# Substitutions in a minibinder against a helical Rotaria target

The target is a cGMP-dependent protein kinase interacting domain-containing protein from Rotaria, possibly just one domain of it.

Target sequence: MTNSLPVNEVNSKEDFNEPLEDTKRKIDELKQKIDRLERDINERDQIVEKLKTSQYTVSSLDKREKRSYERKISELEEELKKMDSIKADNARLKEENAALIRVISKLSK

Starting minibinder, 84 residues: SPGIARAIVDLAKELIDFMATFIRAIKNAGHSEEQIRRAEQMKERSEELLGEIKRLVADERFREAVRKLVQILEILIELVEMAQ

Every structure here, and every gain, loss or neutral effect, is a computational estimate and has not been measured.

The starting binder lays helices 1 and 3 along a helical stretch of the target. Binder I4, I8, L11, L15 and F18 on helix 1, with F62, L69, L73, L76, I77 and V80 on helix 3, cover a largely hydrophobic stripe that includes target T23, I27, L30, I34, L37 and I41. Binder E14 forms salt bridges with target K26 and K33, and binder R63 with target D45.

Each mutant is built from and compared with the incumbent, the best design so far. All substitutions are in the binder.

## L to M at position 76

Does this substitution increase predicted binding, decrease it or leave it unchanged?

Result: It greatly increases predicted binding, and the mutant becomes the incumbent. Methionine rests against target I27, as leucine does, but the pose shifts. Binder A25 now reaches target P19, and binder I26 and H31 reach target F16, while binder L11 leaves target I34. The more flexible side chain may let the binder settle differently.

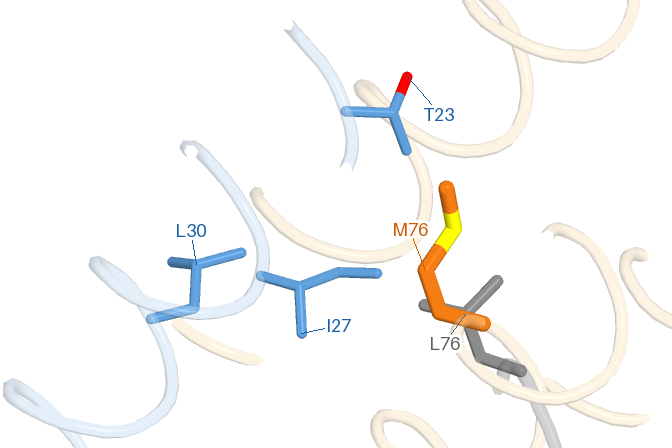
L to M at position 76, with the old side chain gray, the new one orange and target T23, I27 and L30 blue. These views use one predicted model apiece and draw its polar contacts as dashes; the text follows the consensus of the predictions, so the two can differ.

## I to L at position 77

Would dropping this substitution from a panel mean missing a better binder?

Result: No, predicted binding falls sharply. Binder I77 touches target I27, whereas the mutant cannot be placed reliably. The two side chains are the same size, so their branching may matter here.

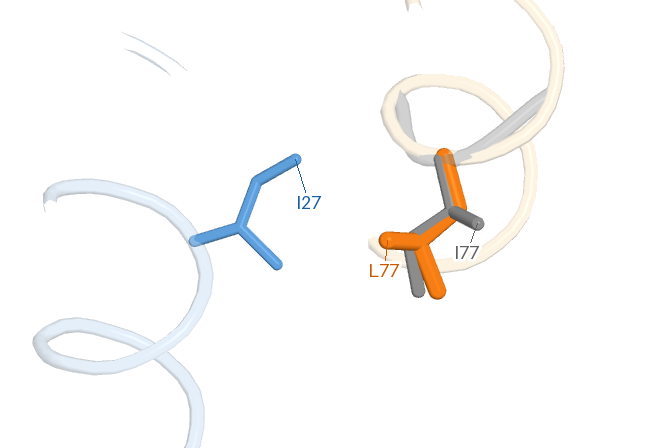
I to L at position 77, overlaid on the incumbent's pose beside target I27.

## I to N at position 26

Is this a substitution I would regret ordering?

Result: Probably, since modelled binding is far worse. Binder I26 lies against target F16, and with asparagine no dependable pose emerges. A polar amide is likely a poor partner for that aromatic ring.

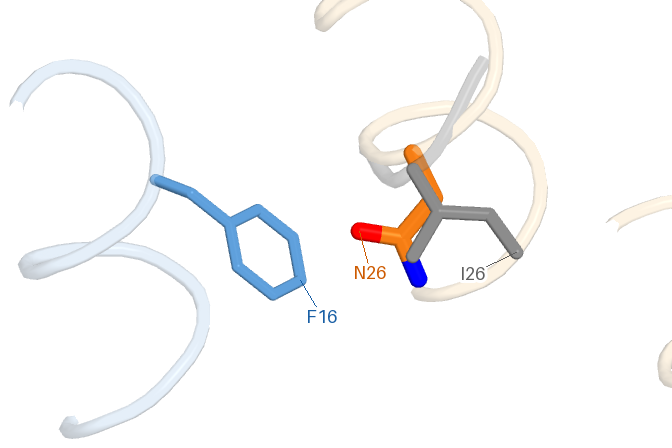
I to N at position 26, overlaid on the incumbent's pose beside target F16.

## E to F at position 14 and I to Y at position 26

Would you expect this pair to loosen the binder's hold?

Result: Yes, the predicted hold is much looser. Binder E14 pairs with target K26 and K33, despite the like charge of target E29 nearby, and binder I26 touches target F16. The mutant has no trustworthy pose. Removing the salt bridges could contribute, but neither substitution is tested alone.

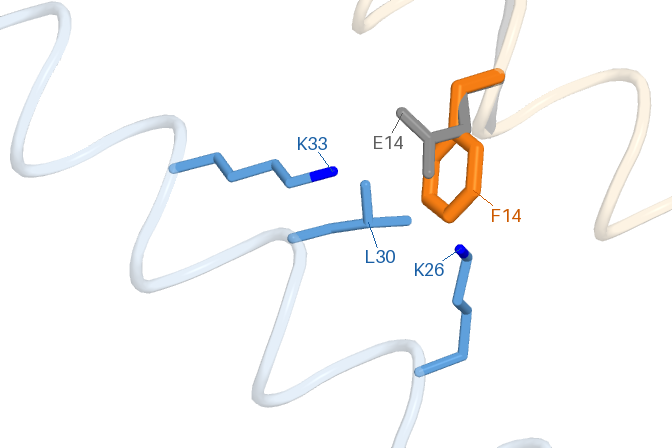
E to F at position 14, overlaid on the incumbent's pose near target K26, L30 and K33.

## L to D at position 73

Is the computed effect on binding an increase, a decrease or no change?

Result: A large predicted decrease. Binder L73 sits against target K31 and I34, and the aspartate mutant finds no convincing placement. Burying a charge beside isoleucine probably costs more than the nearby lysine can repay.

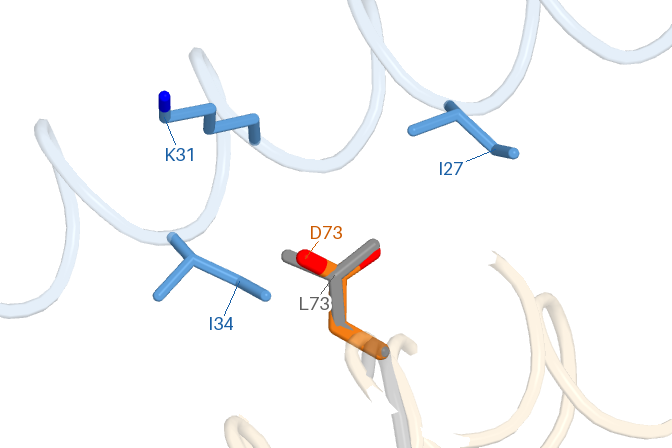
L to D at position 73, overlaid on the incumbent's pose near target I27, K31 and I34.

## I to M at position 26 and V to L at position 66

If I skip this pair, do I miss a better binder?

Result: Yes, it is predicted to bind better, and both substitutions join the incumbent. Binder residue 26 still meets target F16, and residue 66 still meets target L37, E38 and I41. Binder A7 gains contact with target L37. Longer side chains may fill these sites more snugly, though neither can take the credit alone.

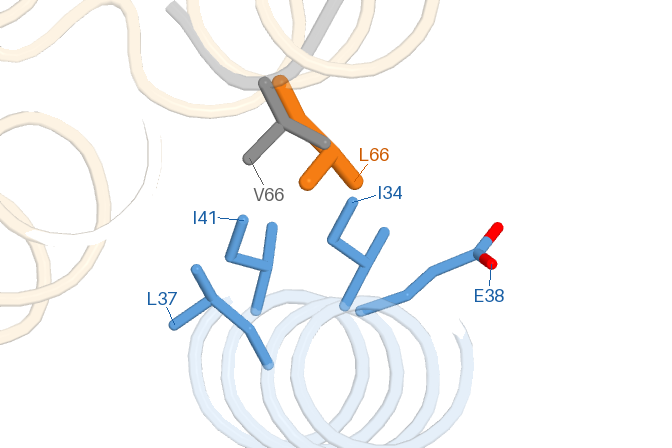
V to L at position 66, with target I34, L37, E38 and I41.

## Q to M at position 84

Would I be sorry to have ordered this mutant?

Result: Probably, as predicted binding gets worse. The binder's last residue touches target L20 either way, but binder V80 loses target K24. A hydrophobic side chain may be less suited to this chain end near a lysine.

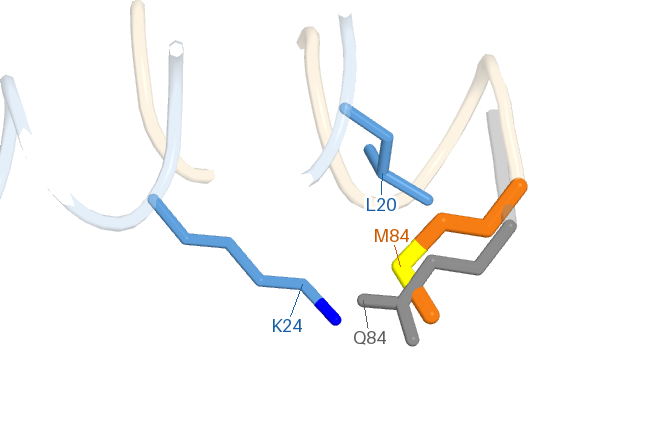
Q to M at position 84, with target L20 and K24.

## F to Y at position 18 and M to W at position 26

Should these substitutions weaken the binder's grip?

Result: No, the modelled grip is about the same, and the incumbent stays. Binder Y18 keeps target T23 and K26, and binder W26 keeps target F16. Binder V80 gains target I27 while binder H31 loses target F16. Together, the larger side chains seem to fit without adding much.

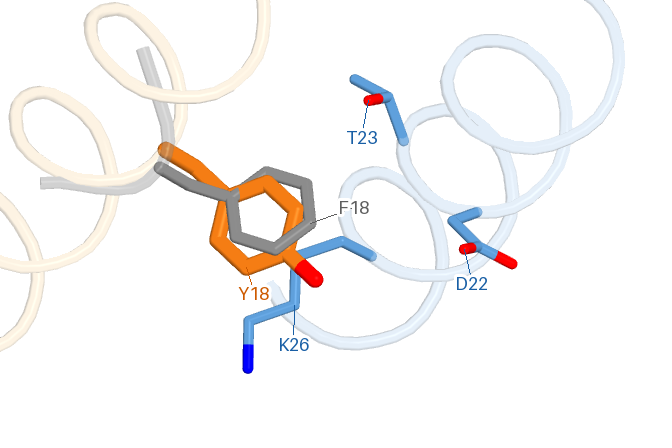
F to Y at position 18, with target D22, T23 and K26.

## M to F at position 26 and L to M at position 66

Does predicted binding rise, fall or hold steady with this pair?

Result: Predicted binding falls steeply. Both positions keep their target partners, and binder V80 gains target L20 and I27. However, binder H31 loses target F16, and binder E60 loses its salt bridge to target R44. These exchanges do not clearly explain so large a drop.

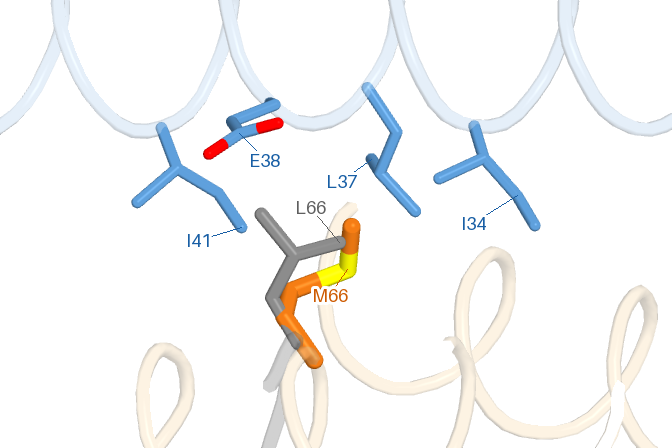
L to M at position 66, with target I34, L37, E38 and I41.

## Q to I at position 84

I'm tempted to leave this mutant out. Would I be passing up an improvement?

Result: No, computed binding declines. As with methionine, contact with target L20 remains while binder V80 loses target K24. Both hydrophobic replacements fare worse, suggesting a preference for a polar residue here.

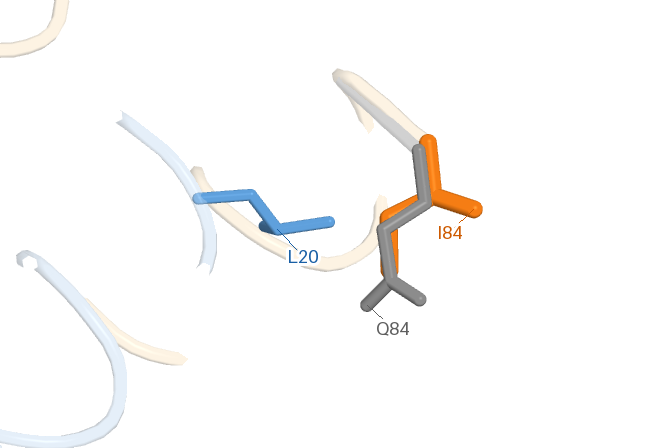
Q to I at position 84 beside target L20, with the incumbent overlaid on the mutant's pose.

## R to S at position 63 and Q to E at position 84

Would I regret ordering this pair, as far as binding goes?

Result: Not really. Predicted binding is about the same, and the incumbent stays. Binder R63 hydrogen-bonds to target N42 and pairs with target D45, whereas serine only grazes target I41 and D45. Binder E84 keeps target L20 and adds a salt bridge to target K24. The gain may offset the loss, or both may matter little.

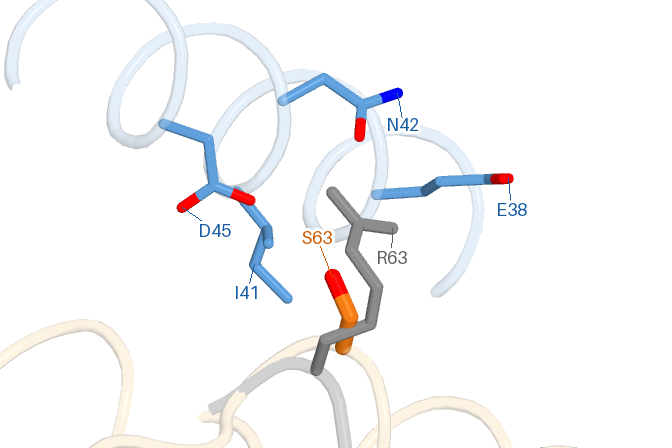
R to S at position 63, with target E38, I41, N42 and D45.

## F to V at position 22 and R to Y at position 63

Is the hold likely to loosen with these substitutions?

Result: Yes, the computed hold is far weaker. Binder F22 spans target F16, L20 and T23, and binder R63 engages target N42 and D45. The mutant's placement is uncertain. Since the previous mutant tolerates losing R63, the missing ring at 22 is a suspect, but tyrosine at 63 could also hurt.

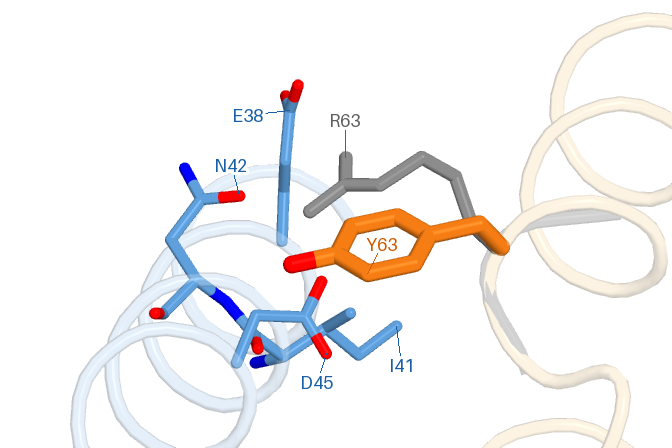
R to Y at position 63, overlaid on the incumbent's pose near target E38, I41, N42 and D45.

## I to R at position 8 and M to S at position 76

How would you classify binding with this pair: increased, decreased or unchanged?

Result: Greatly decreased, by prediction. Binder I8 covers target L37 and binder M76 covers target I27, while the mutant has no reliable pose. Either a charge or a small polar group could disrupt packing along the hydrophobic stripe.

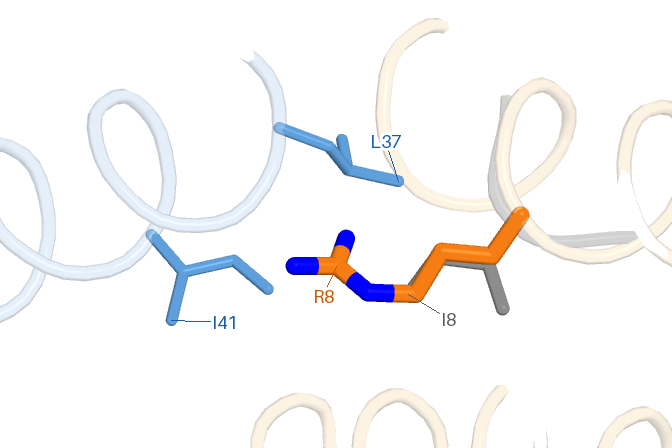
I to R at position 8, overlaid on the incumbent's pose near target L37 and I41.

## L to I at position 73

Would cutting this mutant from the panel cost me a better binder?

Result: No, it is expected to bind less well. Isoleucine keeps target K31 and I34 and adds target L30, which binder E14 loses. Binder L66 gains target I34, and binder V80 gains target L20. The contacts leave the decline unexplained, though isoleucine generally suits a helix less well than leucine.

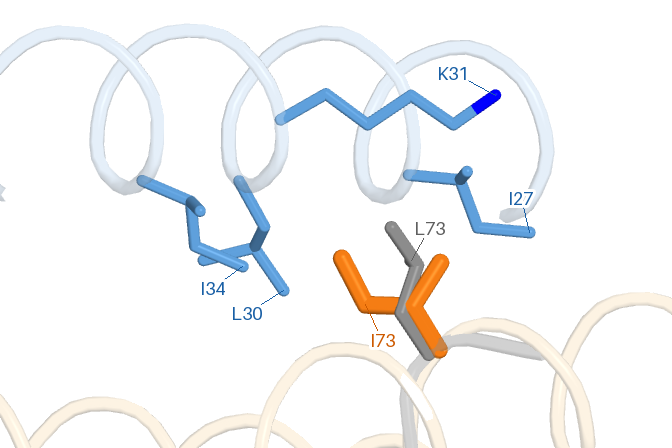
L to I at position 73 near target I27, L30, K31 and I34, with the incumbent overlaid on the mutant's pose.

## L to M at position 69

Is there reason to regret ordering this substitution?

Result: Not really. Modelled binding hardly changes, so the incumbent remains. Either side chain rests on target I34. Binder L11 and L66 also reach that residue, while binder A7 loses target L37. The site appears to accept either hydrophobic shape.

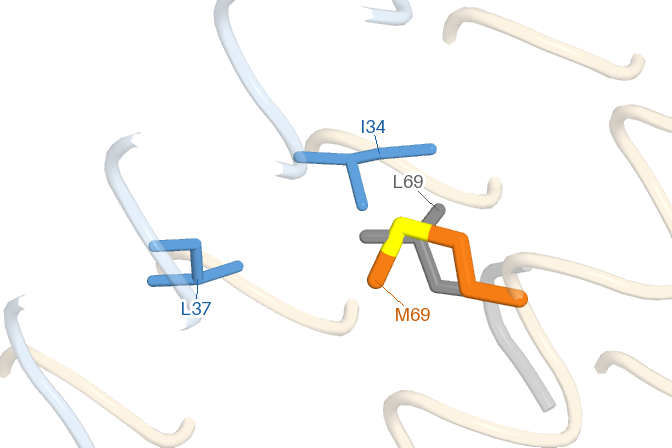
L to M at position 69, with target I34 and L37.

## L to F at position 15 and M to Y at position 26

Would you expect a looser hold from this pair?

Result: No, the predicted hold is much the same, and neither substitution is kept. Binder F15 retains target L30 and adds target I34, while binder Y26 stays on target F16. Binder L11, M76 and V80 gain contacts as A7 and H31 lose theirs, so the bulk seems merely to redistribute packing. Tolerance of Y26 here casts more suspicion on F14 in the earlier pair.

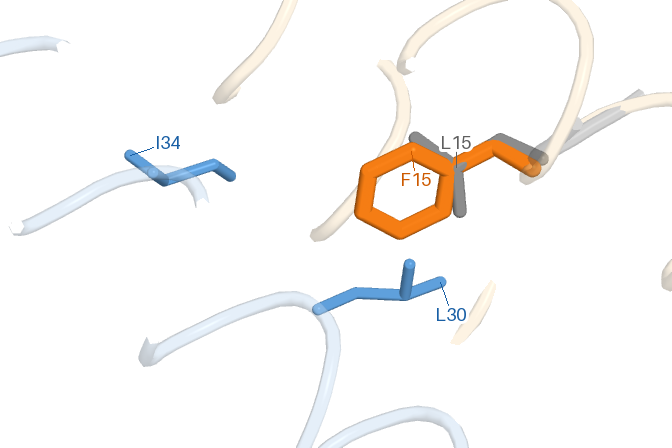
L to F at position 15, with target L30 and I34.

## A to W at position 83

Does this substitution raise binding, lower it or leave it alone?

Result: It lowers predicted binding severely. Binder A83 sits against target F16, and the tryptophan mutant cannot be positioned with confidence. There is probably too little room for so large a side chain.

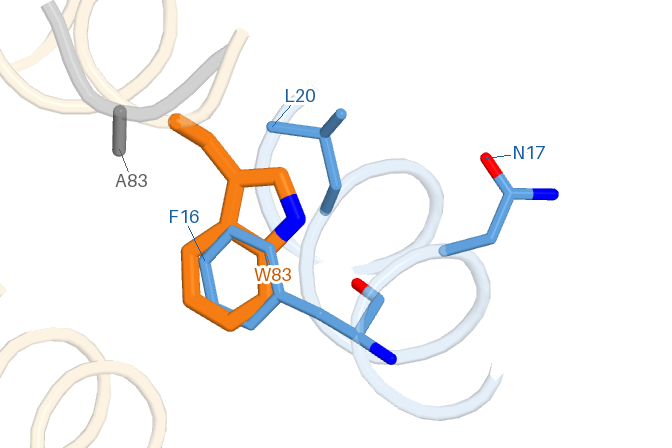
A to W at position 83, overlaid on the incumbent's pose near target F16, N17 and L20.

## F to L at position 18

If I drop this mutant, am I missing a better binder?

Result: Yes, predicted binding improves, and it becomes the incumbent. Leucine keeps the contacts with target T23 and K26, and binder L11 regains target I34. Binder E14 loses its packing and salt bridge with target K26, and binder V80 leaves target T23. Leucine may fit more comfortably, but the contacts alone do not explain the gain.

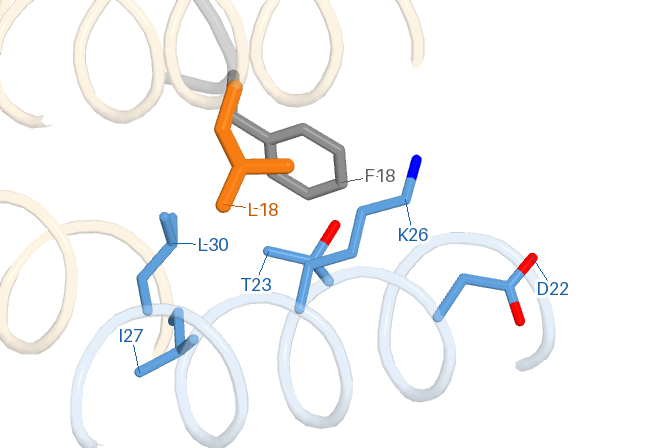
F to L at position 18, with target D22, T23, K26, I27 and L30.

## A to G at position 29

Would ordering this mutant be a cause for regret?

Result: Not really. Computed binding is about level, and the incumbent stays. Binder A29 touches target S12 and F16 and makes a backbone hydrogen bond to that serine, whereas glycine only brushes target N11 and S12. Binder A7 also loses target L37. These contacts appear to contribute little.

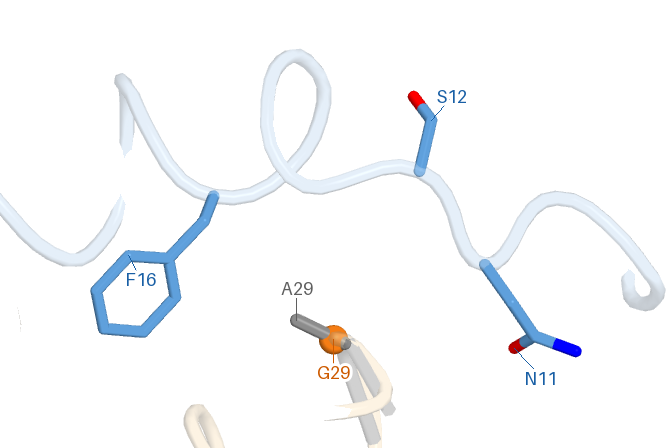
A to G at position 29, with target N11, S12 and F16.

## The overall best design

The best design carries L to M at position 76, I to M at position 26, V to L at position 66 and F to L at position 18. It is predicted to bind far better than the start, with a confidently modelled interface.

Final sequence: SPGIARAIVDLAKELIDLMATFIRAMKNAGHSEEQIRRAEQMKERSEELLGEIKRLVADERFREALRKLVQILEIMIELVEMAQ

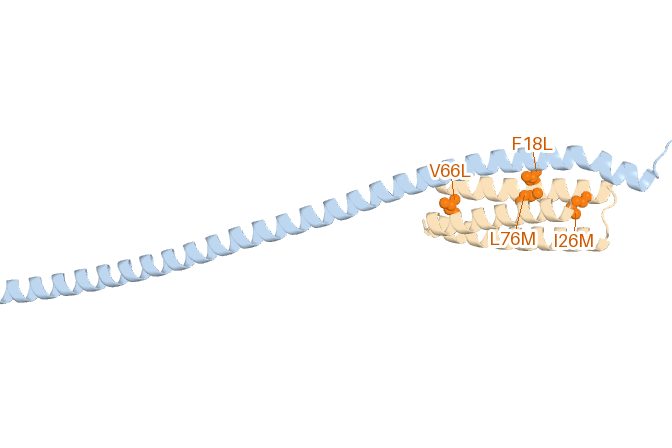
The final complex, with the target pale blue, the binder pale orange and side chains that differ from the start as orange spheres.

## What does this target want from a binder?

The predictions favor hydrophobic cover along the target's stripe from T23 to I41, supplied by binder I4, I8, L11, L15 and L18 on helix 1 and F62, L66, L69, L73 and M76 on helix 3. Shape matters within that cover. They prefer methionine to leucine at binder position 76, leucine to phenylalanine at 18, leucine to isoleucine at 73 and isoleucine to leucine at 77. Position 69 takes leucine or methionine, and the support for leucine at 66 comes only from paired substitutions.

Around target F16, the favored arrangement has binder F22, a small residue at 83 and a sizeable hydrophobic one at 26, where methionine is kept and aromatic residues give mixed results in pairs. Along the edges, the best model has salt bridges from binder E14, E60 and R63, though R63 may be dispensable, and a polar residue at 84 near target K24.

The predictions argue against aspartate at binder position 73, asparagine at 26, tryptophan at 83 and hydrophobic replacements at 84. They also disfavor making 8 and 76 polar together. Extra contacts alone are no assurance of better predicted binding.